Engineer: The target is a hemerythrin-like domain-containing protein from Holophagaceae: MAARTWDRTLETGIEDLDAHHRILFDTLSRLRAAAGAGRTAEAQDVVYFLRDFCVQHFLEEQELMVRSAYPGDPAHRAAHAEAAREVDLLLDRLRSGAAALTPGILDGLDAWLVKHIREEDFRLAEFLVRAGAPEEKEPS

The starting nanobody, numbered sequentially along its chain, is: EVQLVESGGGLVQAGGSLRLSCAASGSVNRFNPMGWYRQAPGKQRVVVASIETDGSIKYSNSVKGRFTISRDNAKNTVYLQMNSLKPEDTAVYYCWLKGFFRPRYWGQGTQVTVSS

Analyst: All structures and effects of edits here are computed predictions, not measurements.

Engineer: Round one is F31P/D54Y/K98S. Binder F31, in CDR1, rests against target F49, D52, F53 and Q56. Binder D54 grazes target F49, and binder K98 forms a salt bridge with target D16.

Analyst: Predicted affinity decreases sharply, and no reliable pose emerges. Losing an aromatic contact and a charge pair together could explain it. The starting sequence remains the working design.

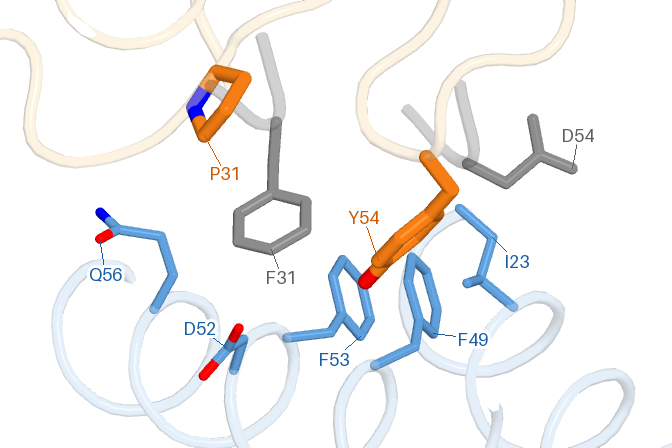
F31P and D54Y overlaid on the earlier pose near target F49, D52 and F53, with old side chains gray, new ones orange and target residues blue. These views use one predicted model apiece and draw its polar contacts as dashes; some don't hold up in repeat predictions, and the text doesn't count them.

Engineer: What about R30F/T53N/Y105W? Binder R30 pairs with target D52, T53 in CDR2 leans on target I23 and F53, and binder Y105 has no stable contact.

Analyst: The predicted effect is strongly negative, with the placement uncertain. Phenylalanine cannot replace the salt bridge, and asparagine may be too polar for that hydrophobic spot.

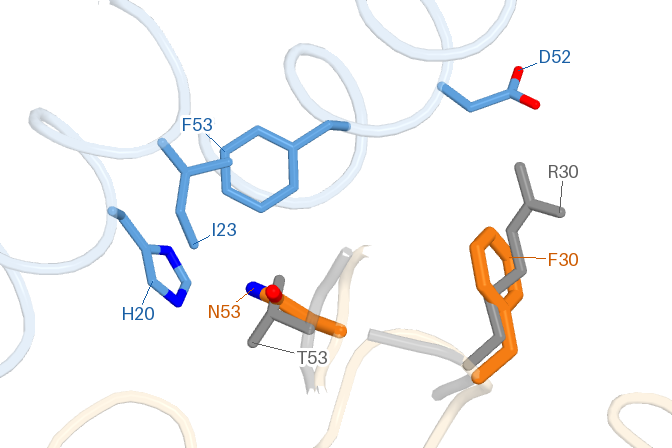
T53N and R30F on the earlier pose, beside target I23, D52 and F53.

Engineer: T53I/G99K/F101L changes that threonine and CDR3. Binder G99 skims target D16, while F101 lies against target D16, L17 and L64 and hydrogen-bonds to D16 through its backbone.

Analyst: This brings a large decrease in predicted affinity. Without a dependable pose, the contacts cannot say which edit is responsible.

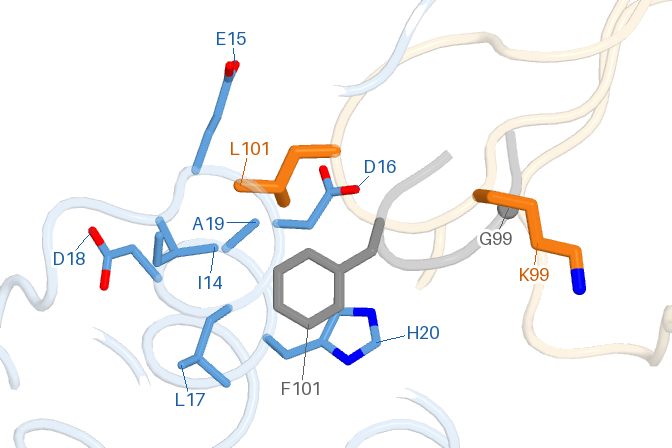
F101L and G99K on the earlier pose, near target D16 and L17.

Engineer: And F31L/R102V/P103I? Besides the CDR1 phenylalanine, it replaces binder R102, near the like charge of target R67, and P103, which touches target E136.

Analyst: Predicted affinity falls steeply, and the binder has no settled position. Any relief from repulsion may be outweighed by losing the aromatic ring or proline's restraint on the loop.

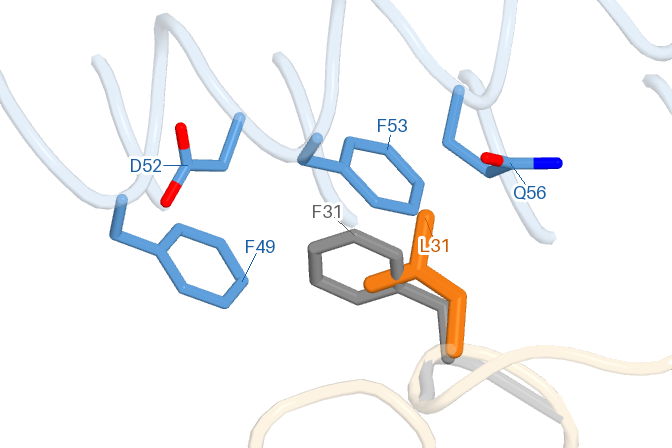
F31L on the earlier pose, facing target F49, F53 and Q56.

Engineer: K98R/R102Y/R104K alters the binder's partner for target D16, the arginine near target R67, and R104, which brushes target E138 and P139.

Analyst: The predicted effect is heavily negative, with no credible pose. Two swaps conserve charge, so side-chain shape or the new tyrosine may be the problem.

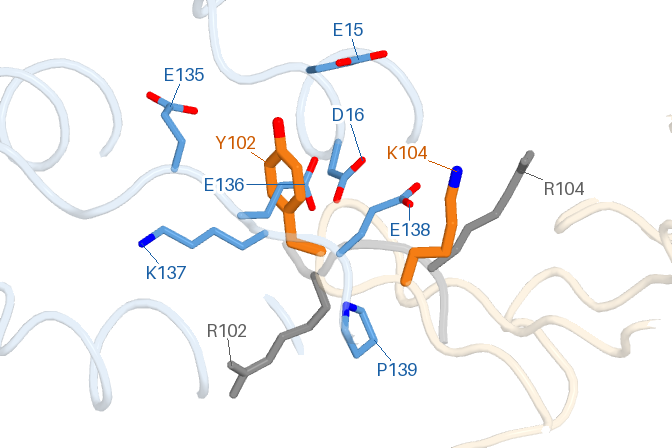
R102Y and R104K on the earlier pose, near target D16, E136 and E138.

Engineer: How does K98N/F100S/R102Y fare? Binder K98 and R102 sit by target D16 and R67, and F100 nestles against target H20, H57 and E60.

Analyst: Predicted affinity decreases greatly, and the docking is unreliable. Asparagine gives up the charge pair, and serine is probably too small to fill the phenylalanine's space.

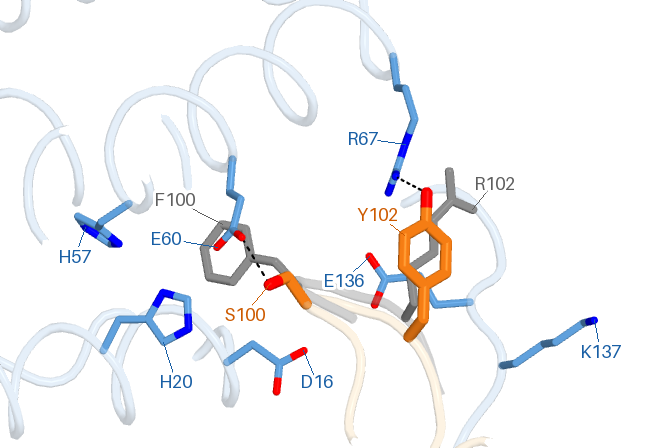
F100S and R102Y with target H20, H57, E60 and R67.

Engineer: R30Y/D54M/P103Y replaces the binder residues that pair with target D52, graze F49 and touch E136, respectively.

Analyst: The predicted effect is very negative, leaving no trustworthy pose. The lost salt bridge is again a suspect, though bulk replacing proline could also disturb CDR3.

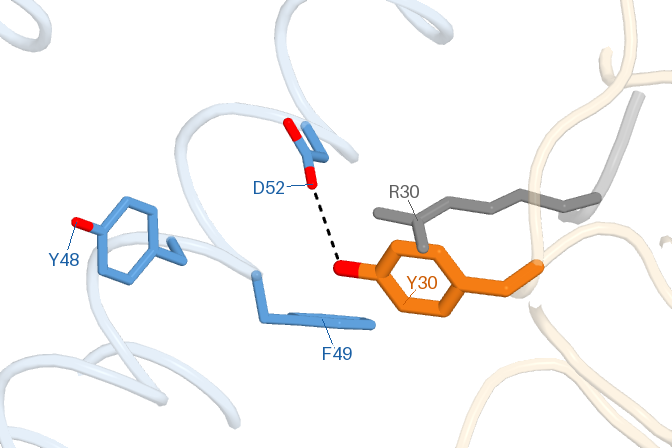
R30Y beside target Y48, F49 and D52.

Engineer: Take F31W/P103K/R104K. It enlarges the binder's ring against target F49 and F53 and changes the residues next to target E136 and E138.

Analyst: Predicted affinity drops a long way, with no clear placement. Tryptophan may crowd that patch, but its effect cannot be separated from the others.

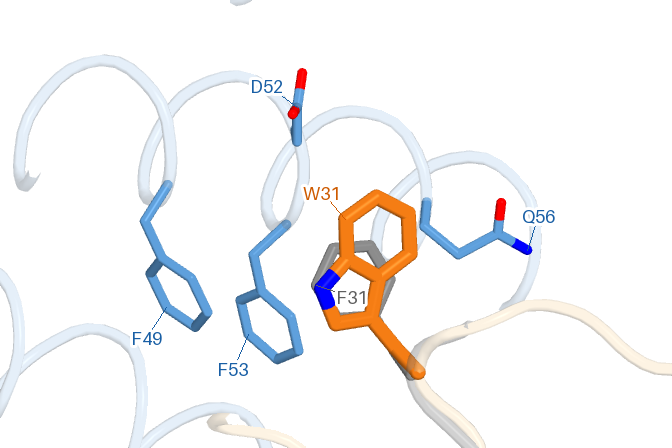
F31W on the earlier pose, against target F49, D52, F53 and Q56.

Engineer: What of N29S/P33I/F101G? Binder N29 touches target Q56, P33 makes no lasting contact, and F101 covers target L17 and L64.

Analyst: There is a large decrease in predicted affinity and no convincing pose. Removing a proline and adding a glycine might loosen both loops.

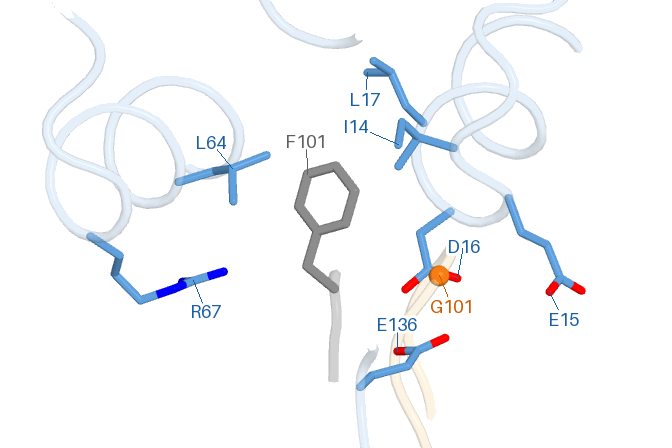
F101G on the earlier pose, near target D16, L17 and L64.

Engineer: G99K/F100Y/R104K is all in CDR3. Binder G99 skims target D16, F100 meets target H20, H57 and E60, and R104 brushes target E138 and P139.

Analyst: Predicted affinity increases greatly, and this becomes the working design. Binder K99 and K104 form salt bridges with target E63 and E138. Y100 keeps the old ring's contacts, adds target D16 and L17, and hydrogen-bonds to E61. Elsewhere, binder N32 gains a hydrogen bond to target E60, and F101 reaches target L128.

Positive charges and a hydroxyl plausibly suit this acidic surface. Both lysines also appear in earlier unfavorable combinations, however, so no single edit earns the credit.

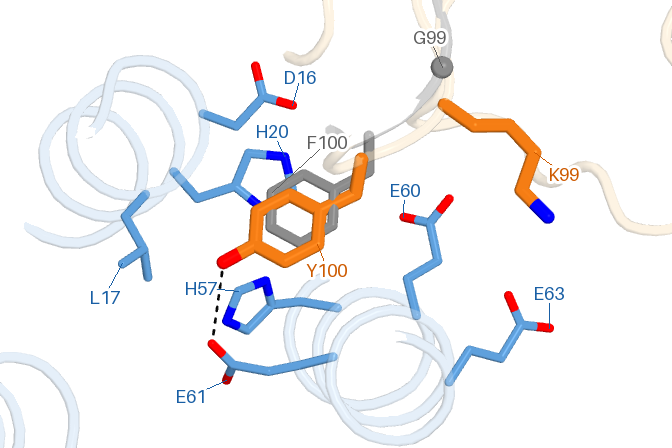
F100Y and G99K among target H20, E60, E61 and E63.

Engineer: From there, consider Y100T/F101M/K104H. Binder Y100 bonds to target E61, F101 spans target I14, D16, L17, L64 and L128, and K104 pairs with target E138.

Analyst: The predicted effect is strongly negative. Binder T100 hydrogen-bonds to target E60 but loses L17, H20, H57 and E61. M101 keeps target I14 and L64, while H104 forms no salt bridge. Thinner packing and the missing charge pair probably both cost something.

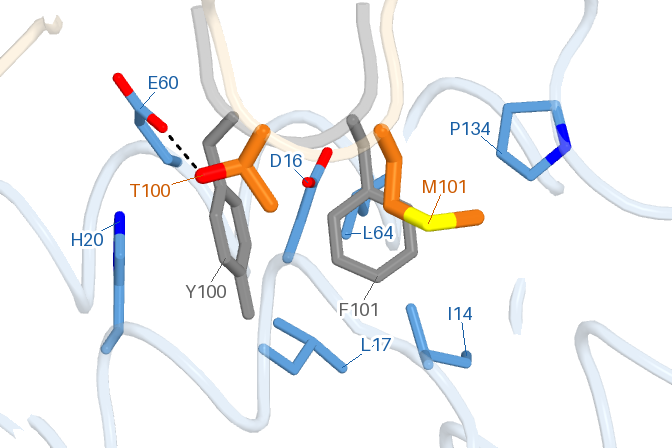
F101M and Y100T near target I14, D16, E60 and L64.

Engineer: And N29T/Y100F/F101A? Binder N29 touches target Q56, Y100 offers its hydroxyl to target E61, and F101 covers the hydrophobic patch around target L64.

Analyst: Predicted affinity decreases, though less drastically. Binder T29 still touches target Q56, and A101 retains L64 and backbone bonds to target D16 and R67. F100 packs broadly but cannot hydrogen-bond to target E61, and binder K99 loses its bridge to target E63. Those polar losses may explain the decline.

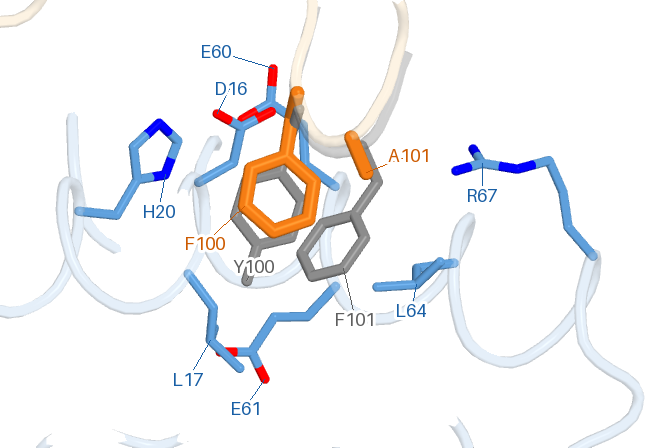
Y100F and F101A with target D16, L17, E61 and L64.

Engineer: F31Y/F101L/P103V changes the binder's rings against target F49 and L64, plus the proline that now only grazes target E136.

Analyst: Predicted affinity is far lower, and the pose is unresolved. The edits look mild, and there are no usable contacts to explain the result.

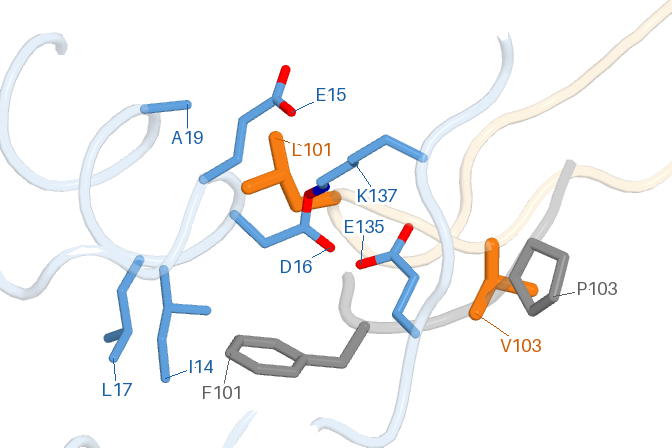
F101L and P103V on the earlier pose, near target I14, D16 and K137.

Engineer: What happens with R30I/F31W/K99E? Binder R30 and K99 pair with target D52 and E63, and F31 lies on target F49 and F53.

Analyst: The predicted effect is severely negative, without a reliable pose. Both salt-bridging side chains are gone, and the new glutamate would likely be repelled by target E60 and E63.

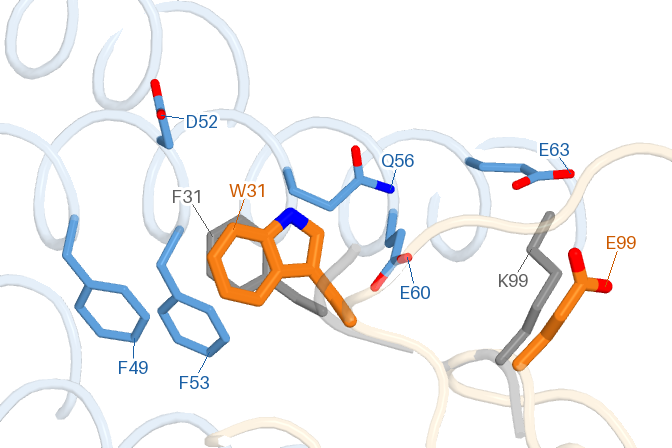
F31W and K99E near target F49, F53, E60 and E63.

Engineer: F31Y/N32I/Y100I adds a hydroxyl to that CDR1 ring and replaces binder N32 and Y100, which hydrogen-bond to target E60 and E61.

Analyst: Predicted affinity decreases sharply. Binder Y31 keeps its packing and gains a hydrogen bond to target D52, but I32 scarcely reaches E60. I100 loses target H57 and E61, and binder F101 loses its packing against target D16 and L17. Position 32 probably needs a polar group, and isoleucine's branching near the backbone may fit poorly at 100.

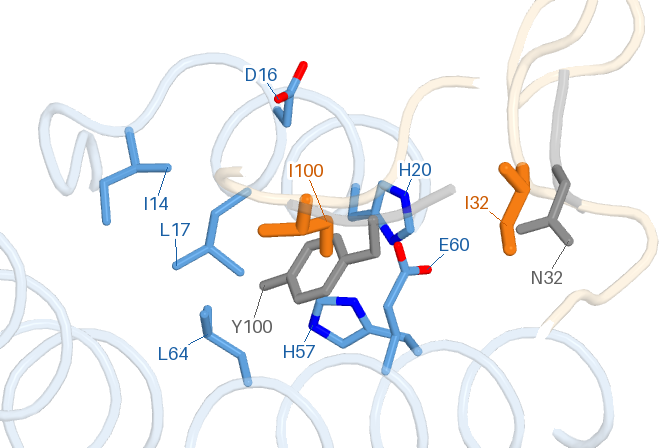
Y100I and N32I beside target L17, H20, H57 and E60.

Engineer: How about Y100L/F101A/R102G? Binder Y100 lies between target L17, H20, H57 and E61, F101 covers target L64 and its neighbors, and R102 presses against target R67.

Analyst: The predicted effect is positive, making this the working design. Binder L100 packs against target D16, L17, H20, E60, E61 and L64, with backbone hydrogen bonds to E60 and R67. A101 keeps target L64 and the backbone bond to D16, while G102 makes only glancing contact. Binder S27 and N29 gain hydrogen bonds to target E63 and E60, and framework R45 meets target P139.

Removing the repulsion and trimming the loop may let it seat better. Evidently neither aromatic ring is essential, although F101A also appears in round twelve's decrease, so context matters.

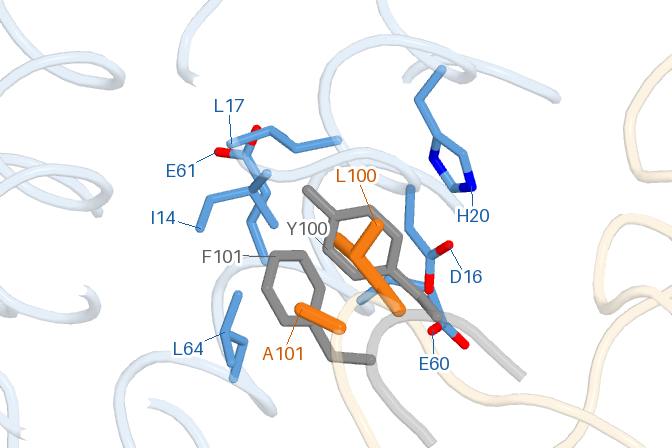
Y100L and F101A among target D16, L17, H20, E60 and L64.

Engineer: S27R/R30M/N32F is confined to CDR1. Binder S27 and N32 hydrogen-bond to target E63 and E60, and R30 pairs with target D52.

Analyst: Predicted affinity falls steeply, with no dependable placement. Methionine and phenylalanine cannot supply those polar interactions, and arginine at 27 might be repelled by target R67.

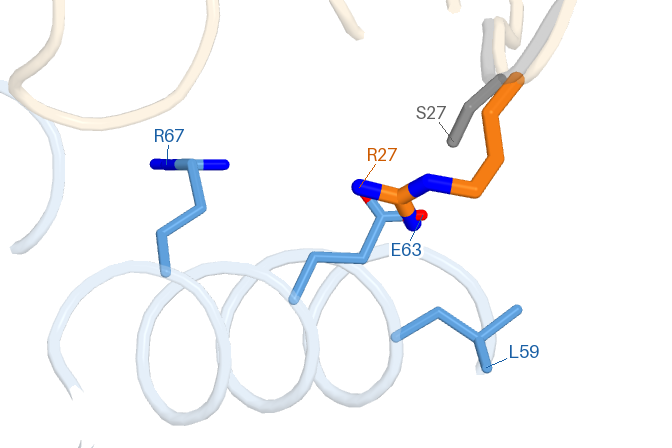
S27R on the earlier pose, near target L59, E63 and R67.

Engineer: And F31I/N32P/G102L? Binder F31 rests on target F49 and F53, N32 bonds to target E60, and G102 grazes target R67 and E136.

Analyst: The predicted effect is again strongly negative and the pose uncertain. Proline removes a hydrogen-bond donor, isoleucine lacks the flat ring, and leucine may crowd CDR3.

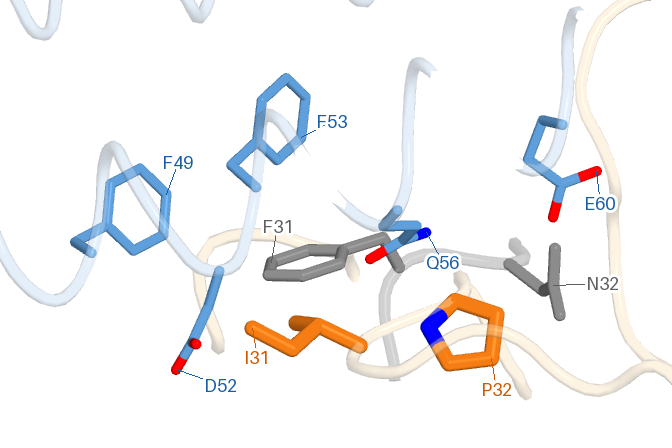
F31I and N32P facing target F49, F53 and E60.

Engineer: Which design comes out best overall?

Analyst: The one from round sixteen, carrying G99K/F100L/F101A/R102G/R104K relative to the start. Its predicted affinity is much higher, with moderate confidence in the interface: EVQLVESGGGLVQAGGSLRLSCAASGSVNRFNPMGWYRQAPGKQRVVVASIETDGSIKYSNSVKGRFTISRDNAKNTVYLQMNSLKPEDTAVYYCWLKKLAGPKYWGQGTQVTVSS

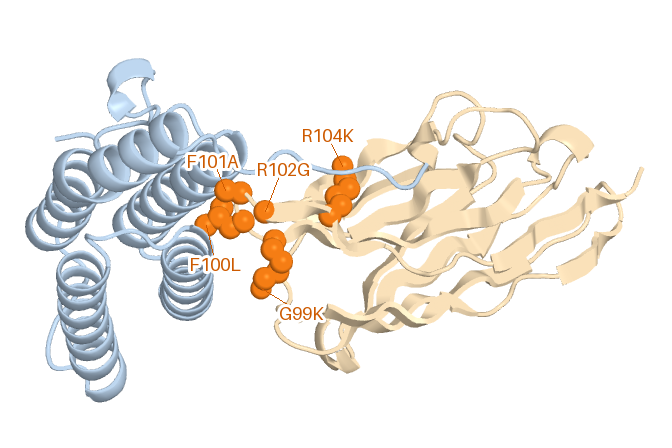
The whole final complex, target pale blue and binder pale orange, with side chains that differ from the start as orange spheres.

Engineer: What does this target want from a binder?

Analyst: The predictions favor positive and polar groups around hydrophobic contacts. Binder R30 pairs with target D52, K98 with D16, K99 with E60 and E63, and K104 with E136 and E138. Small polar side chains at binder 27, 29 and 32 hydrogen-bond to target E63 and E60.

Binder F31 covers target F49 and F53, with T53 beside it on target I23. At binder 100, leucine or tyrosine packs broadly against target L17, H20 and E61. Alongside leucine, alanine at 101 and glycine at 102 suit the region by target L64 and R67. Framework R45 and W106 rest on the target's tail around P139.

The predictions argue against removing the salt bridges, putting an acid at binder 99, replacing F31 or P103, making 32 hydrophobic, or using serine, threonine or isoleucine at 100. Since edits always come in groups, each of these preferences is an inference.